A glutamate on a loop of the target, a pyrophosphohydrolase from Actinomadura, lay where the heavy and light chains of an antibody Fv met, and both chains touched it. All structures and binding effects here were model predictions, so experiments might show something different.

Target sequence: MNPLREHASLRDIQDYVAKLEAERGFEGRPATAQCLKLVEEIGEVCRAVAKLEGQPEDPQGRVNDLGEEAVDSLLMLVAVVNRYDIDLEDAFRRKEERNNRRVWHRPGHVQQSVQQ

Starting Fv: VH: DVQLQESGPSLVKPSQTLSLTCSVTGDSVTSRRRSWIRKFPGNRLEYMGYVWLHDFTNYNPSLKSRISITRDTSKNQYYLDLNSVTTEDTATYYCANFDLDYWGQGTLVTVSA VL: DIVLTQSPATLSVTPGNSVSLSCRASQSVSTVLHWYQQKSHESPRLLIKAASTLVSGIPSRFSGSGSGTDFTLSINSVETEDFGMYFCQQSWLFPFTFGGGTKLEIK

Modelled complex:
């Protein structure tokens, strides 16, 4: 495995994960298996946060554990996305363009968001 | 509708490079991972490898030193190059999606002196 | 590489009867095994994906079962259009591999 380049783009991360899965031979396995792993890794992110808030005497270990769990979650999410041939940067741009058209109002304003 | 169609020579001499083209219509060549498969006389099928959107490839280790799969997005095509062929490379060659849910018609390539 | 062994090599059947085709893997492939039909002068056609999921457009007389190392393709009430070659294929571990095929022919 070549290391991830510095200042990596979403495309670089998608390519890295594709190569990682290919080296392991797992590229043909169904997305549902990767989804289960993703949920597990998200749970570990949450557990790491909870431990940092509950164990003040070991902040260095908690930071490393959280970073590792966050990366594991990212790798699994990208593994799912790659299986459907989704360009994540394009999906991100299109989603955020839609989100930016929404107008958020407090309850009781005379206007509402006109688009989802 | 998506269509995949193989083209190239039907006869190649030993030691030469076998070069095939898959033309993709009805879809972008980069919208899916694209594969090459071959079927030998006697009904043995072999998965050769695939190419993905960013030119990422993975090849069957049995072919690793001889195989190259590339693409040309401007022509909406992807390619198989198999170097140093022998008579044992005589087969029907198919292009297909990575999931093998859709296949081209196949093209017979004979390797003979 | 994962070796897929199909049996029998040839299966003769009278139309209207039911048949089962076997595929055995040299190691577990979980449920990531697929079935294809290939008739003379045609390309392979995906019938069943992931051991048991019938592909859209495939007649319901086809069904698949199994997991791990032992898999079965069943054809209930074989029709004359069903004669040809049948292949199993695993995508659990690269390189993906195919079985040697079962020829289904008229008795």
């Amino acid at each position: 495995m070549n290391p991830l380049r510095e200042h990596a783009s979403l495309r670089d991360i998608q390519d890295y994960v594709a190569k990682l899965e290919a080296e392991r031979g797992f590229e043909g396995r169904p997305a549902t298996a990767q989804c289960l792993k993703l949920v597990e890794e998200i749970g570990e992110v949450c557990r790491a946060v909870a431990k940092l808030e509950g164990q003040p005497e070991d902040p260095q270990g908690r930071v490393n554990d959280l970073g590792e769990e966050a990366v594991d979650s990212l790798l699994m999410l990208v593994a799912v996305v790659n299986r459907y041939d989704i360009d994540l940067e394009d999906a991100f741009r299109r989603k955020e363009e839609r989100n930016n058209r929404r107008v958020w109002h407090r309850p009781g304003h005379v206007q509402q968001s006109v688009q989802q | 509708d998506v269509q995949l169609q193989e083209s190239g020579p039907s006869l190649v001499k030993p030691s030469q490079t076998l070069s095939l083209t898959c033309s993709v219509t009805g879809d972008s060549v980069t919208s899916r991972r694209r594969s090459w498969i071959r079927k030998f006389p006697g009904n043995r099928l072999e998965y050769m490898g695939y190419v993905w959107l960013h030119d990422f490839t993975n090849y069957n280790p049995s072919l690793k030193s001889r195989i190259s799969i590339t693409r040309d997005t401007s022509k909406n095509q992807y390619y198989l190059d198999l170097n140093s062929v022998t008579t044992e490379d005589t087969a029907t060659y198919y292009c297909a999606n990575f999931d093998l849910d859709y296949w081209g018609q196949g093209t017979l390539v004979t390797v003979s002196a | 590489d994962i070796v897929l062994t199909q049996s029998p090599a040839t299966l003769s059947v009278t139309p209207g009867n039911s048949v089962s085709l076997s595929c055995r893997a040299s190691q577990s492939v979980s449920t990531v095994l697929h079935w294809y039909q290939q008739k003379s002068h045609e390309s392979p056609r995906l019938l069943i994906k992931a051991a048991s999921t019938l592909v859209s457009g495939i007649p319901s007389r086809f069904s698949g079962s199994g997991s791990g190392t032992d898999f079965t393709l069943s054809i209930n009430s074989v029709e004359t259009e069903d004669f040809g070659m049948y292949f199993c294929q695993q995508s659990w571990l690269f390189p993906f591999t195919f079985g040697g095929g079962t020829k289904l022919e008229i008795k």

Numbering runs sequentially along each chain and follows no antibody scheme. At the start, that glutamate, Glu27, accepted hydrogen bonds from heavy Tyr50 and Asn58. The light chain covered the target's loop from Gly25 to Pro30, while CDR-H2 lay along the preceding helix and reached across to target Asn82 and Asp85. Each mutant was made from the best design so far, called the parent sequence.

## Heavy N58R

Heavy Asn58 in CDR-H2, hydrogen bonded to target Glu27, was swapped for arginine. For this mutant, predicted affinity fell relative to the parent sequence, and the swap was dropped. Arginine formed a salt bridge with Glu27 and a hydrogen bond to the backbone of target Ala22. These contacts looked favorable and did not explain the loss.

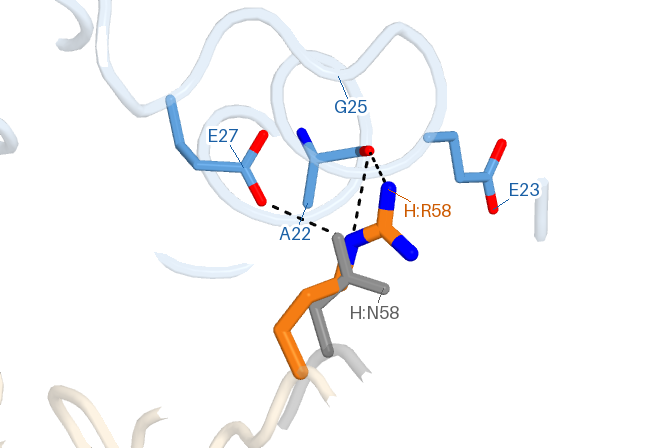
Heavy N58R, with the old side chain gray, the new one orange, and target Ala22, Glu23, Gly25 and Glu27 blue. The close-ups each come from a single predicted structure, whose polar contacts are dashed; some don't hold up in repeat predictions, and the text doesn't count them.

## Heavy W52F

Heavy Trp52 in CDR-H2 rested against target Ala18 and Asn82 and donated a hydrogen bond to Asp85. W52F produced tighter predicted binding than the parent sequence and was carried forward. Phenylalanine touched all three residues without that bond. Heavy His54 gained a hydrogen bond to target Asp87, while light Ser91 lost one to target Gly28. The smaller ring may have let CDR-H2 settle more comfortably.

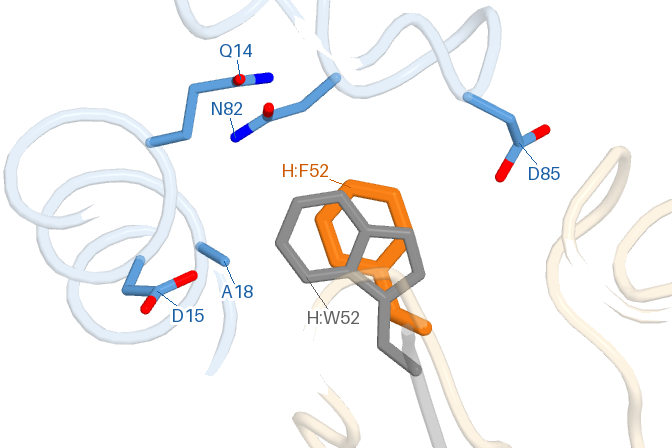
Heavy W52F beside target Ala18, Asn82 and Asp85.

## Heavy N58L

Leucine replaced heavy Asn58, which now touched target Ala22 as well as Glu27. The mutant was expected to bind far less avidly than the parent sequence and was discarded. Leucine kept the Ala22 contact but could not hydrogen bond, probably leaving the glutamate short of a polar partner.

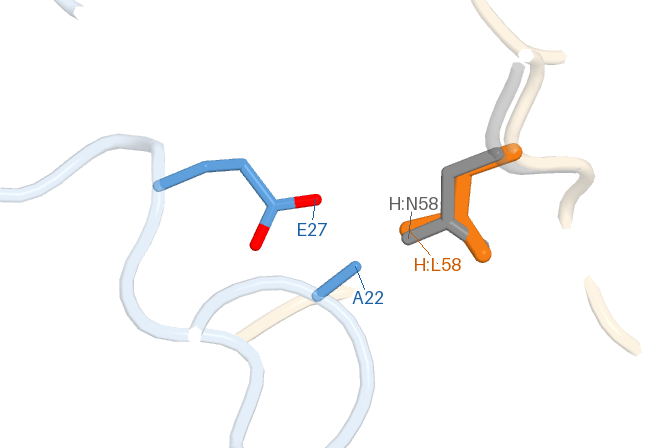
Heavy N58L with target Ala22 and Glu27.

## Heavy S31R

Heavy Ser31 in CDR-H1 only grazed target Asp85. The modelled effect of S31R on binding was roughly neutral, so the parent sequence stayed. Neighboring heavy Arg32 and Arg33 gained contact with Asp85, but the new arginine remained marginal, apparently too peripheral for its charge to matter.

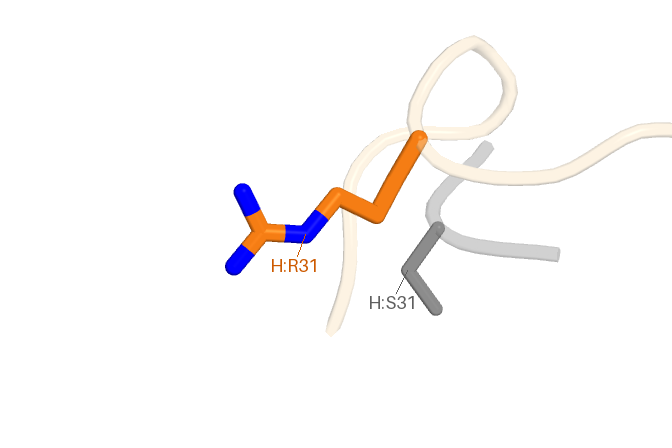
Heavy S31R, with no target residue near enough to draw.

## Heavy R33G

Heavy Arg33 in CDR-H1 held target Asp85 through a salt bridge and a backbone hydrogen bond, and also bonded to the backbone of Glu27. For R33G, computed affinity fell far below that of the parent sequence, and arginine was retained. The glycine could not be placed reliably. Losing a charged link between two target segments, and perhaps loosening the CDR, was the likely cost.

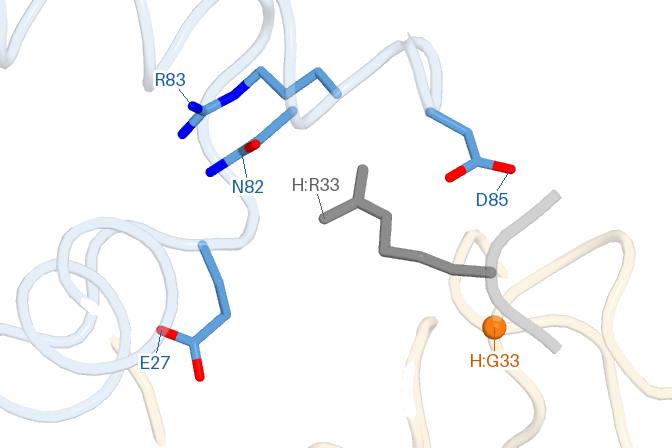
Heavy R33G near target Glu27, Asn82, Arg83 and Asp85.

## Heavy H54K

Heavy His54 in CDR-H2 lay against target Arg11 and hydrogen bonded to Asp15 and Asp87. H54K produced predicted binding about equal to that of the parent sequence and was not adopted. Lysine formed a salt bridge with target Asp12 and bonded through its backbone to Asp15, but lost Asp87 and approached the positive Arg5. Gains and penalties may have cancelled.

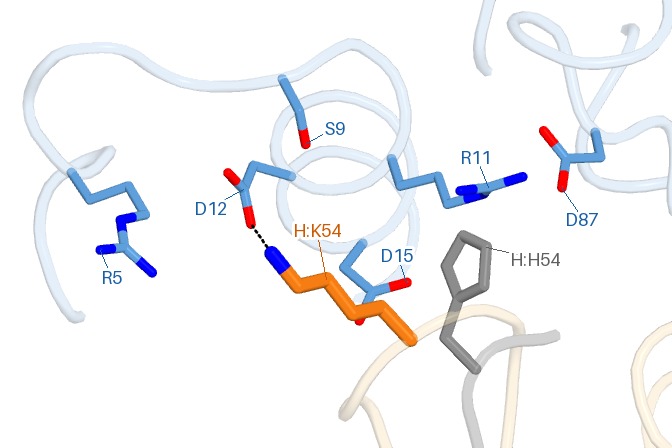
Heavy H54K among target Arg5, Arg11, Asp12, Asp15 and Asp87.

## Heavy N58K

This swap put lysine in place of heavy Asn58, the partner of target Ala22 and Glu27. The mutant was predicted to bind less avidly than the parent sequence and was set aside. Lysine bonded to the Ala22 backbone but missed Glu27. Taken with arginine and leucine, this suggested that a short polar side chain fitted better than a long cation or a hydrocarbon.

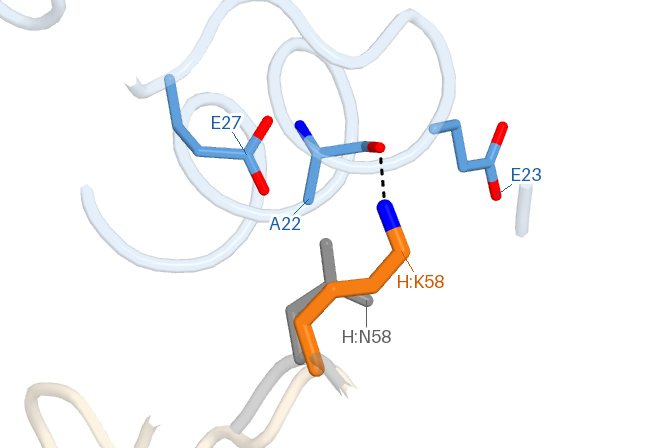
Heavy N58K beside target Ala22, Glu23 and Glu27.

## Heavy F98Y

Heavy Phe98 in CDR-H3 pressed against target Glu27 and Gly28. The computed effect of F98Y on binding was strongly detrimental, leaving the parent sequence unchanged. Tyrosine scarcely reached Glu27, and contacts shifted in both chains, with light Val32 leaving target Pro30. There may have been no room for a hydroxyl so close to the target's loop.

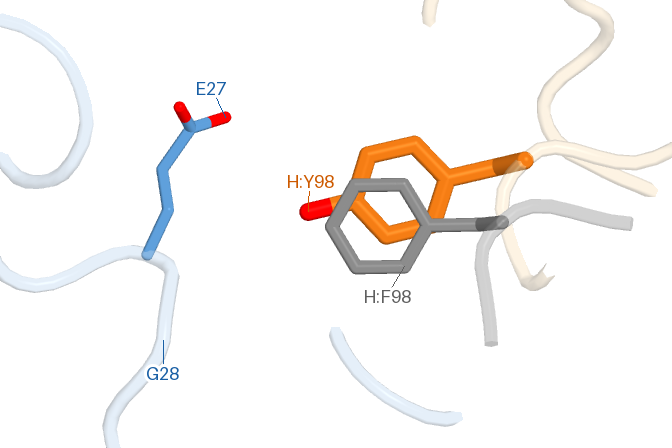
Heavy F98Y with target Glu27 and Gly28.

## Light W92F

Light Trp92 in CDR-L3 lay against target Arg29 and hydrogen bonded to it through its own backbone. For W92F, predicted affinity dropped steeply relative to the parent sequence, and the swap was rejected. Phenylalanine lost both interactions and merely brushed target Gly28. The broader indole probably gave the arginine a surface that the smaller ring could not.

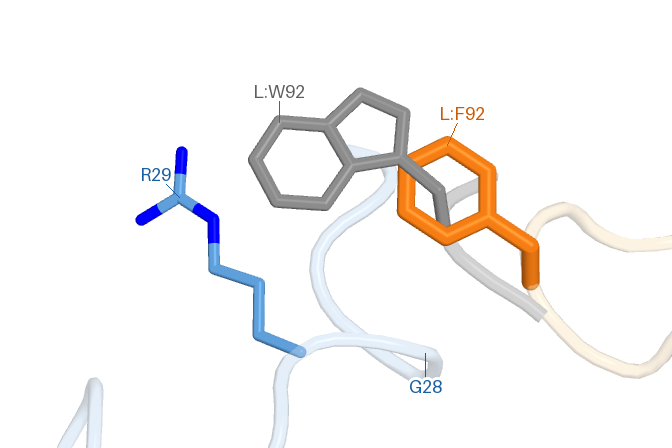
Light W92F with target Gly28 and Arg29.

## Light V32H

Light Val32 in CDR-L1 touched target Pro30. Compared with the parent sequence, V32H produced looser modelled binding, so valine stayed. Histidine kept Pro30 and added target Arg29, so the contacts alone gave no explanation. A larger, more polar ring may have been costlier to bury.

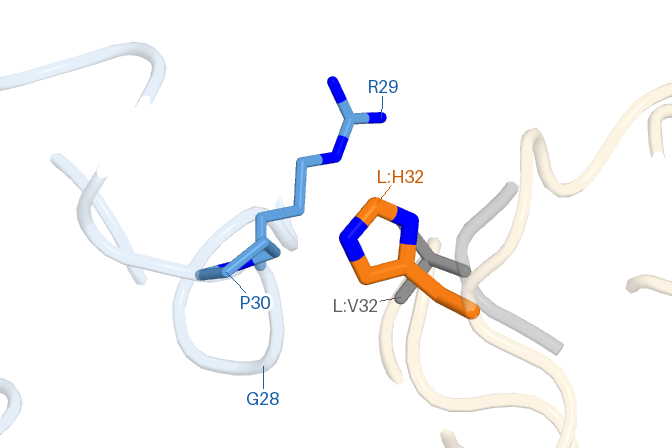
Light V32H near target Gly28, Arg29 and Pro30.

## Heavy F56Y

Heavy Phe56 in CDR-H2 covered Ala18, Lys19 and Ala22 on the target's helix. The F56Y mutant was expected to bind less avidly than the parent sequence and was dropped. Tyrosine touched the same residues, leaving the cause unclear, though its hydroxyl may have lacked a partner on this largely nonpolar patch.

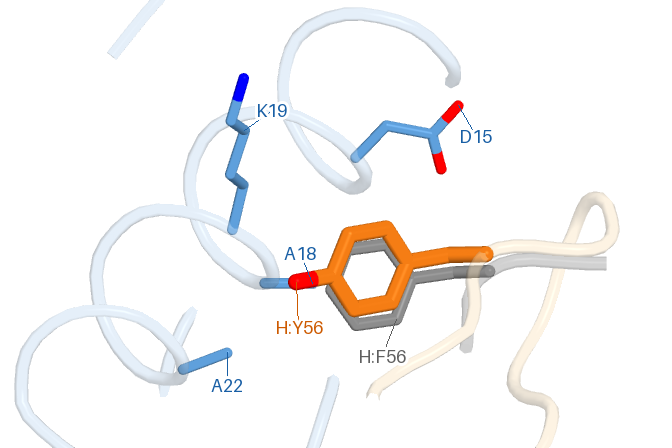
Heavy F56Y beside target Ala18, Lys19 and Ala22.

## Heavy R32K

Heavy Arg32 in CDR-H1 made only glancing contact with target Asp85. The predicted effect of R32K on binding was essentially neutral, and the parent sequence was kept. Lysine sat just as loosely and carried the same charge, which probably made the two interchangeable.

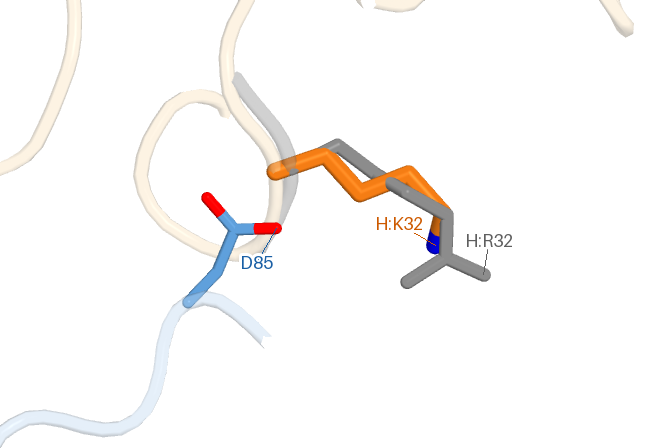
Heavy R32K with target Asp85.

## Heavy L53I

Heavy Leu53 in CDR-H2 skimmed target Gln14, Asp15, Asp85, Ile86 and Asp87. For L53I, computed affinity rose, and this mutant became the parent sequence. Isoleucine settled against Asp85 and Asp87, and heavy Arg33 also packed against Asp85. Branching nearer the backbone likely turned several glancing contacts into a closer fit.

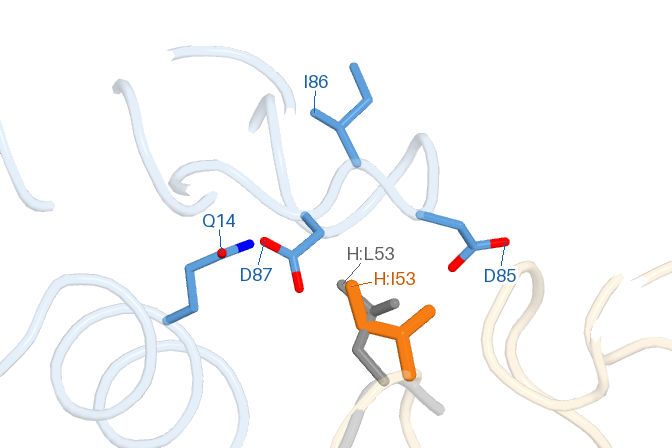
Heavy L53I among target Gln14, Asp85, Ile86 and Asp87.

## Heavy F52M

Heavy Phe52 now contacted target Gln14, Ala18 and Asn82. F52M produced about the same predicted binding as the parent sequence and was not carried forward. Methionine kept Ala18 and Asn82, while heavy Arg71 in the framework took over the salt bridge to target Asp85 from heavy Arg33. A moderately sized hydrophobic group seemed sufficient, aromatic or not.

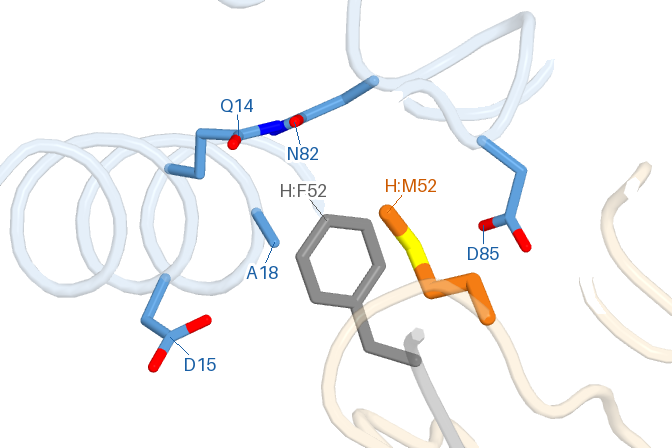
Heavy F52M beside target Gln14, Ala18, Asn82 and Asp85.

## Heavy I53Q

Glutamine replaced heavy Ile53, which sat against target Asp85 and Asp87. The mutant was predicted to bind less avidly than the parent sequence and was discarded. Glutamine made only faint contacts, and heavy Arg33 lost its hold on target Arg83 and its packing against Asp85. The flexible polar chain probably filled the space less well.

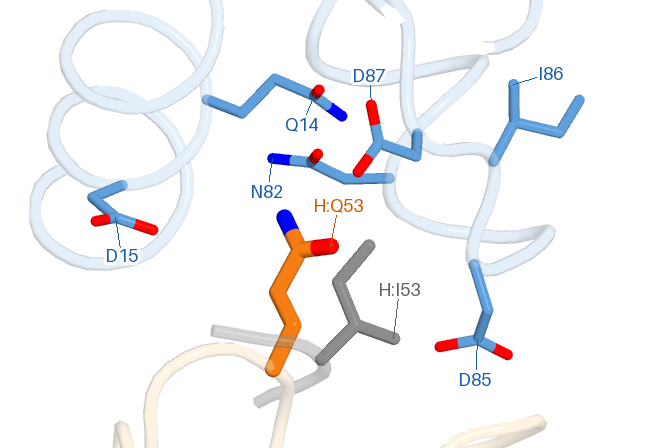
Heavy I53Q near target Gln14, Asn82, Asp85 and Asp87.

## Heavy I53H

Heavy Ile53, resting on target Asp85 and Asp87, was swapped for histidine. The modelled effect on binding was detrimental, and the parent sequence stood. Histidine only brushed target Gln14, Asp15 and Ile86, and heavy Arg33 lost the same contacts as with glutamine. Despite the acidic surroundings, shape appeared to matter more here than hydrogen bonding ability.

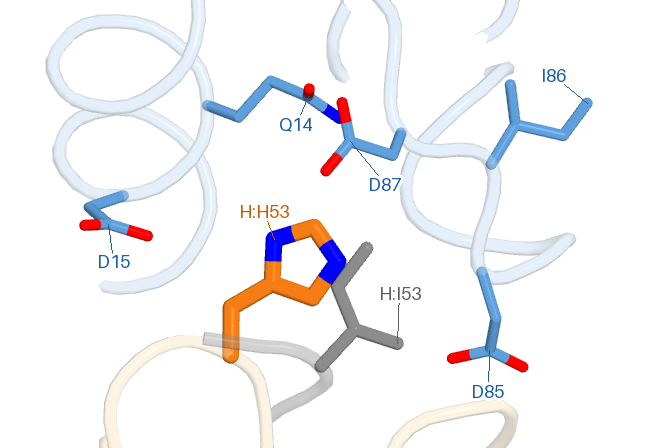
Heavy I53H near target Gln14, Asp15, Asp85 and Asp87.

## The resulting design

The best design was heavy W52F/L53I with the light chain unchanged. It was predicted to bind better than the starting Fv, and its interface was modelled with confidence.

Final Fv: VH: DVQLQESGPSLVKPSQTLSLTCSVTGDSVTSRRRSWIRKFPGNRLEYMGYVFIHDFTNYNPSLKSRISITRDTSKNQYYLDLNSVTTEDTATYYCANFDLDYWGQGTLVTVSA VL: DIVLTQSPATLSVTPGNSVSLSCRASQSVSTVLHWYQQKSHESPRLLIKAASTLVSGIPSRFSGSGSGTDFTLSINSVETEDFGMYFCQQSWLFPFTFGGGTKLEIK

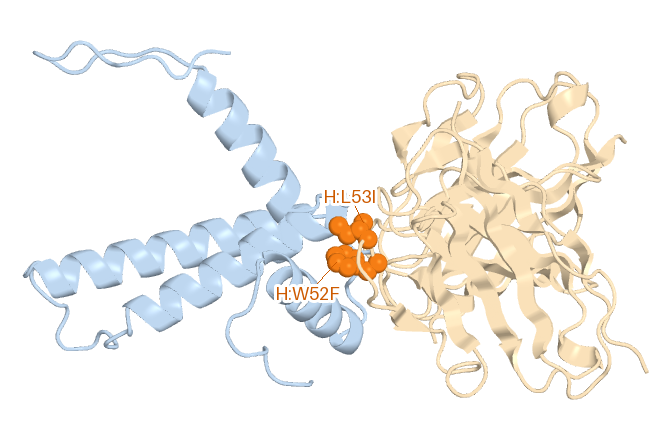
The whole final complex, with the target pale blue, the binder pale orange and the heavy W52F/L53I side chains as orange spheres.

## What the target wanted

Around the target's Glu27 loop, the predictions favored a short hydrogen bond donor at heavy Asn58, an unsubstituted ring at heavy Phe98, a broad aromatic at light Trp92 and a small hydrophobic group at light Val32. Heavy Tyr50 and other CDR-L3 residues also held this loop but were never varied.

Along the target's helix and its Asp85 region, they favored arginine at heavy 33, phenylalanine or methionine at heavy 52, isoleucine at heavy 53 and phenylalanine at heavy 56. Heavy 31, 32 and 54 tolerated the positively charged swaps tried, without clear gain.

The predictions argued against added hydroxyls at heavy 56 and 98, long cations or leucine at heavy 58, polar residues at heavy 53, histidine at light 32, and trimming heavy Arg33 or light Trp92. Improvements came from adjusting hydrophobic size and shape, whereas adding positive charge near the target's acidic residues brought none.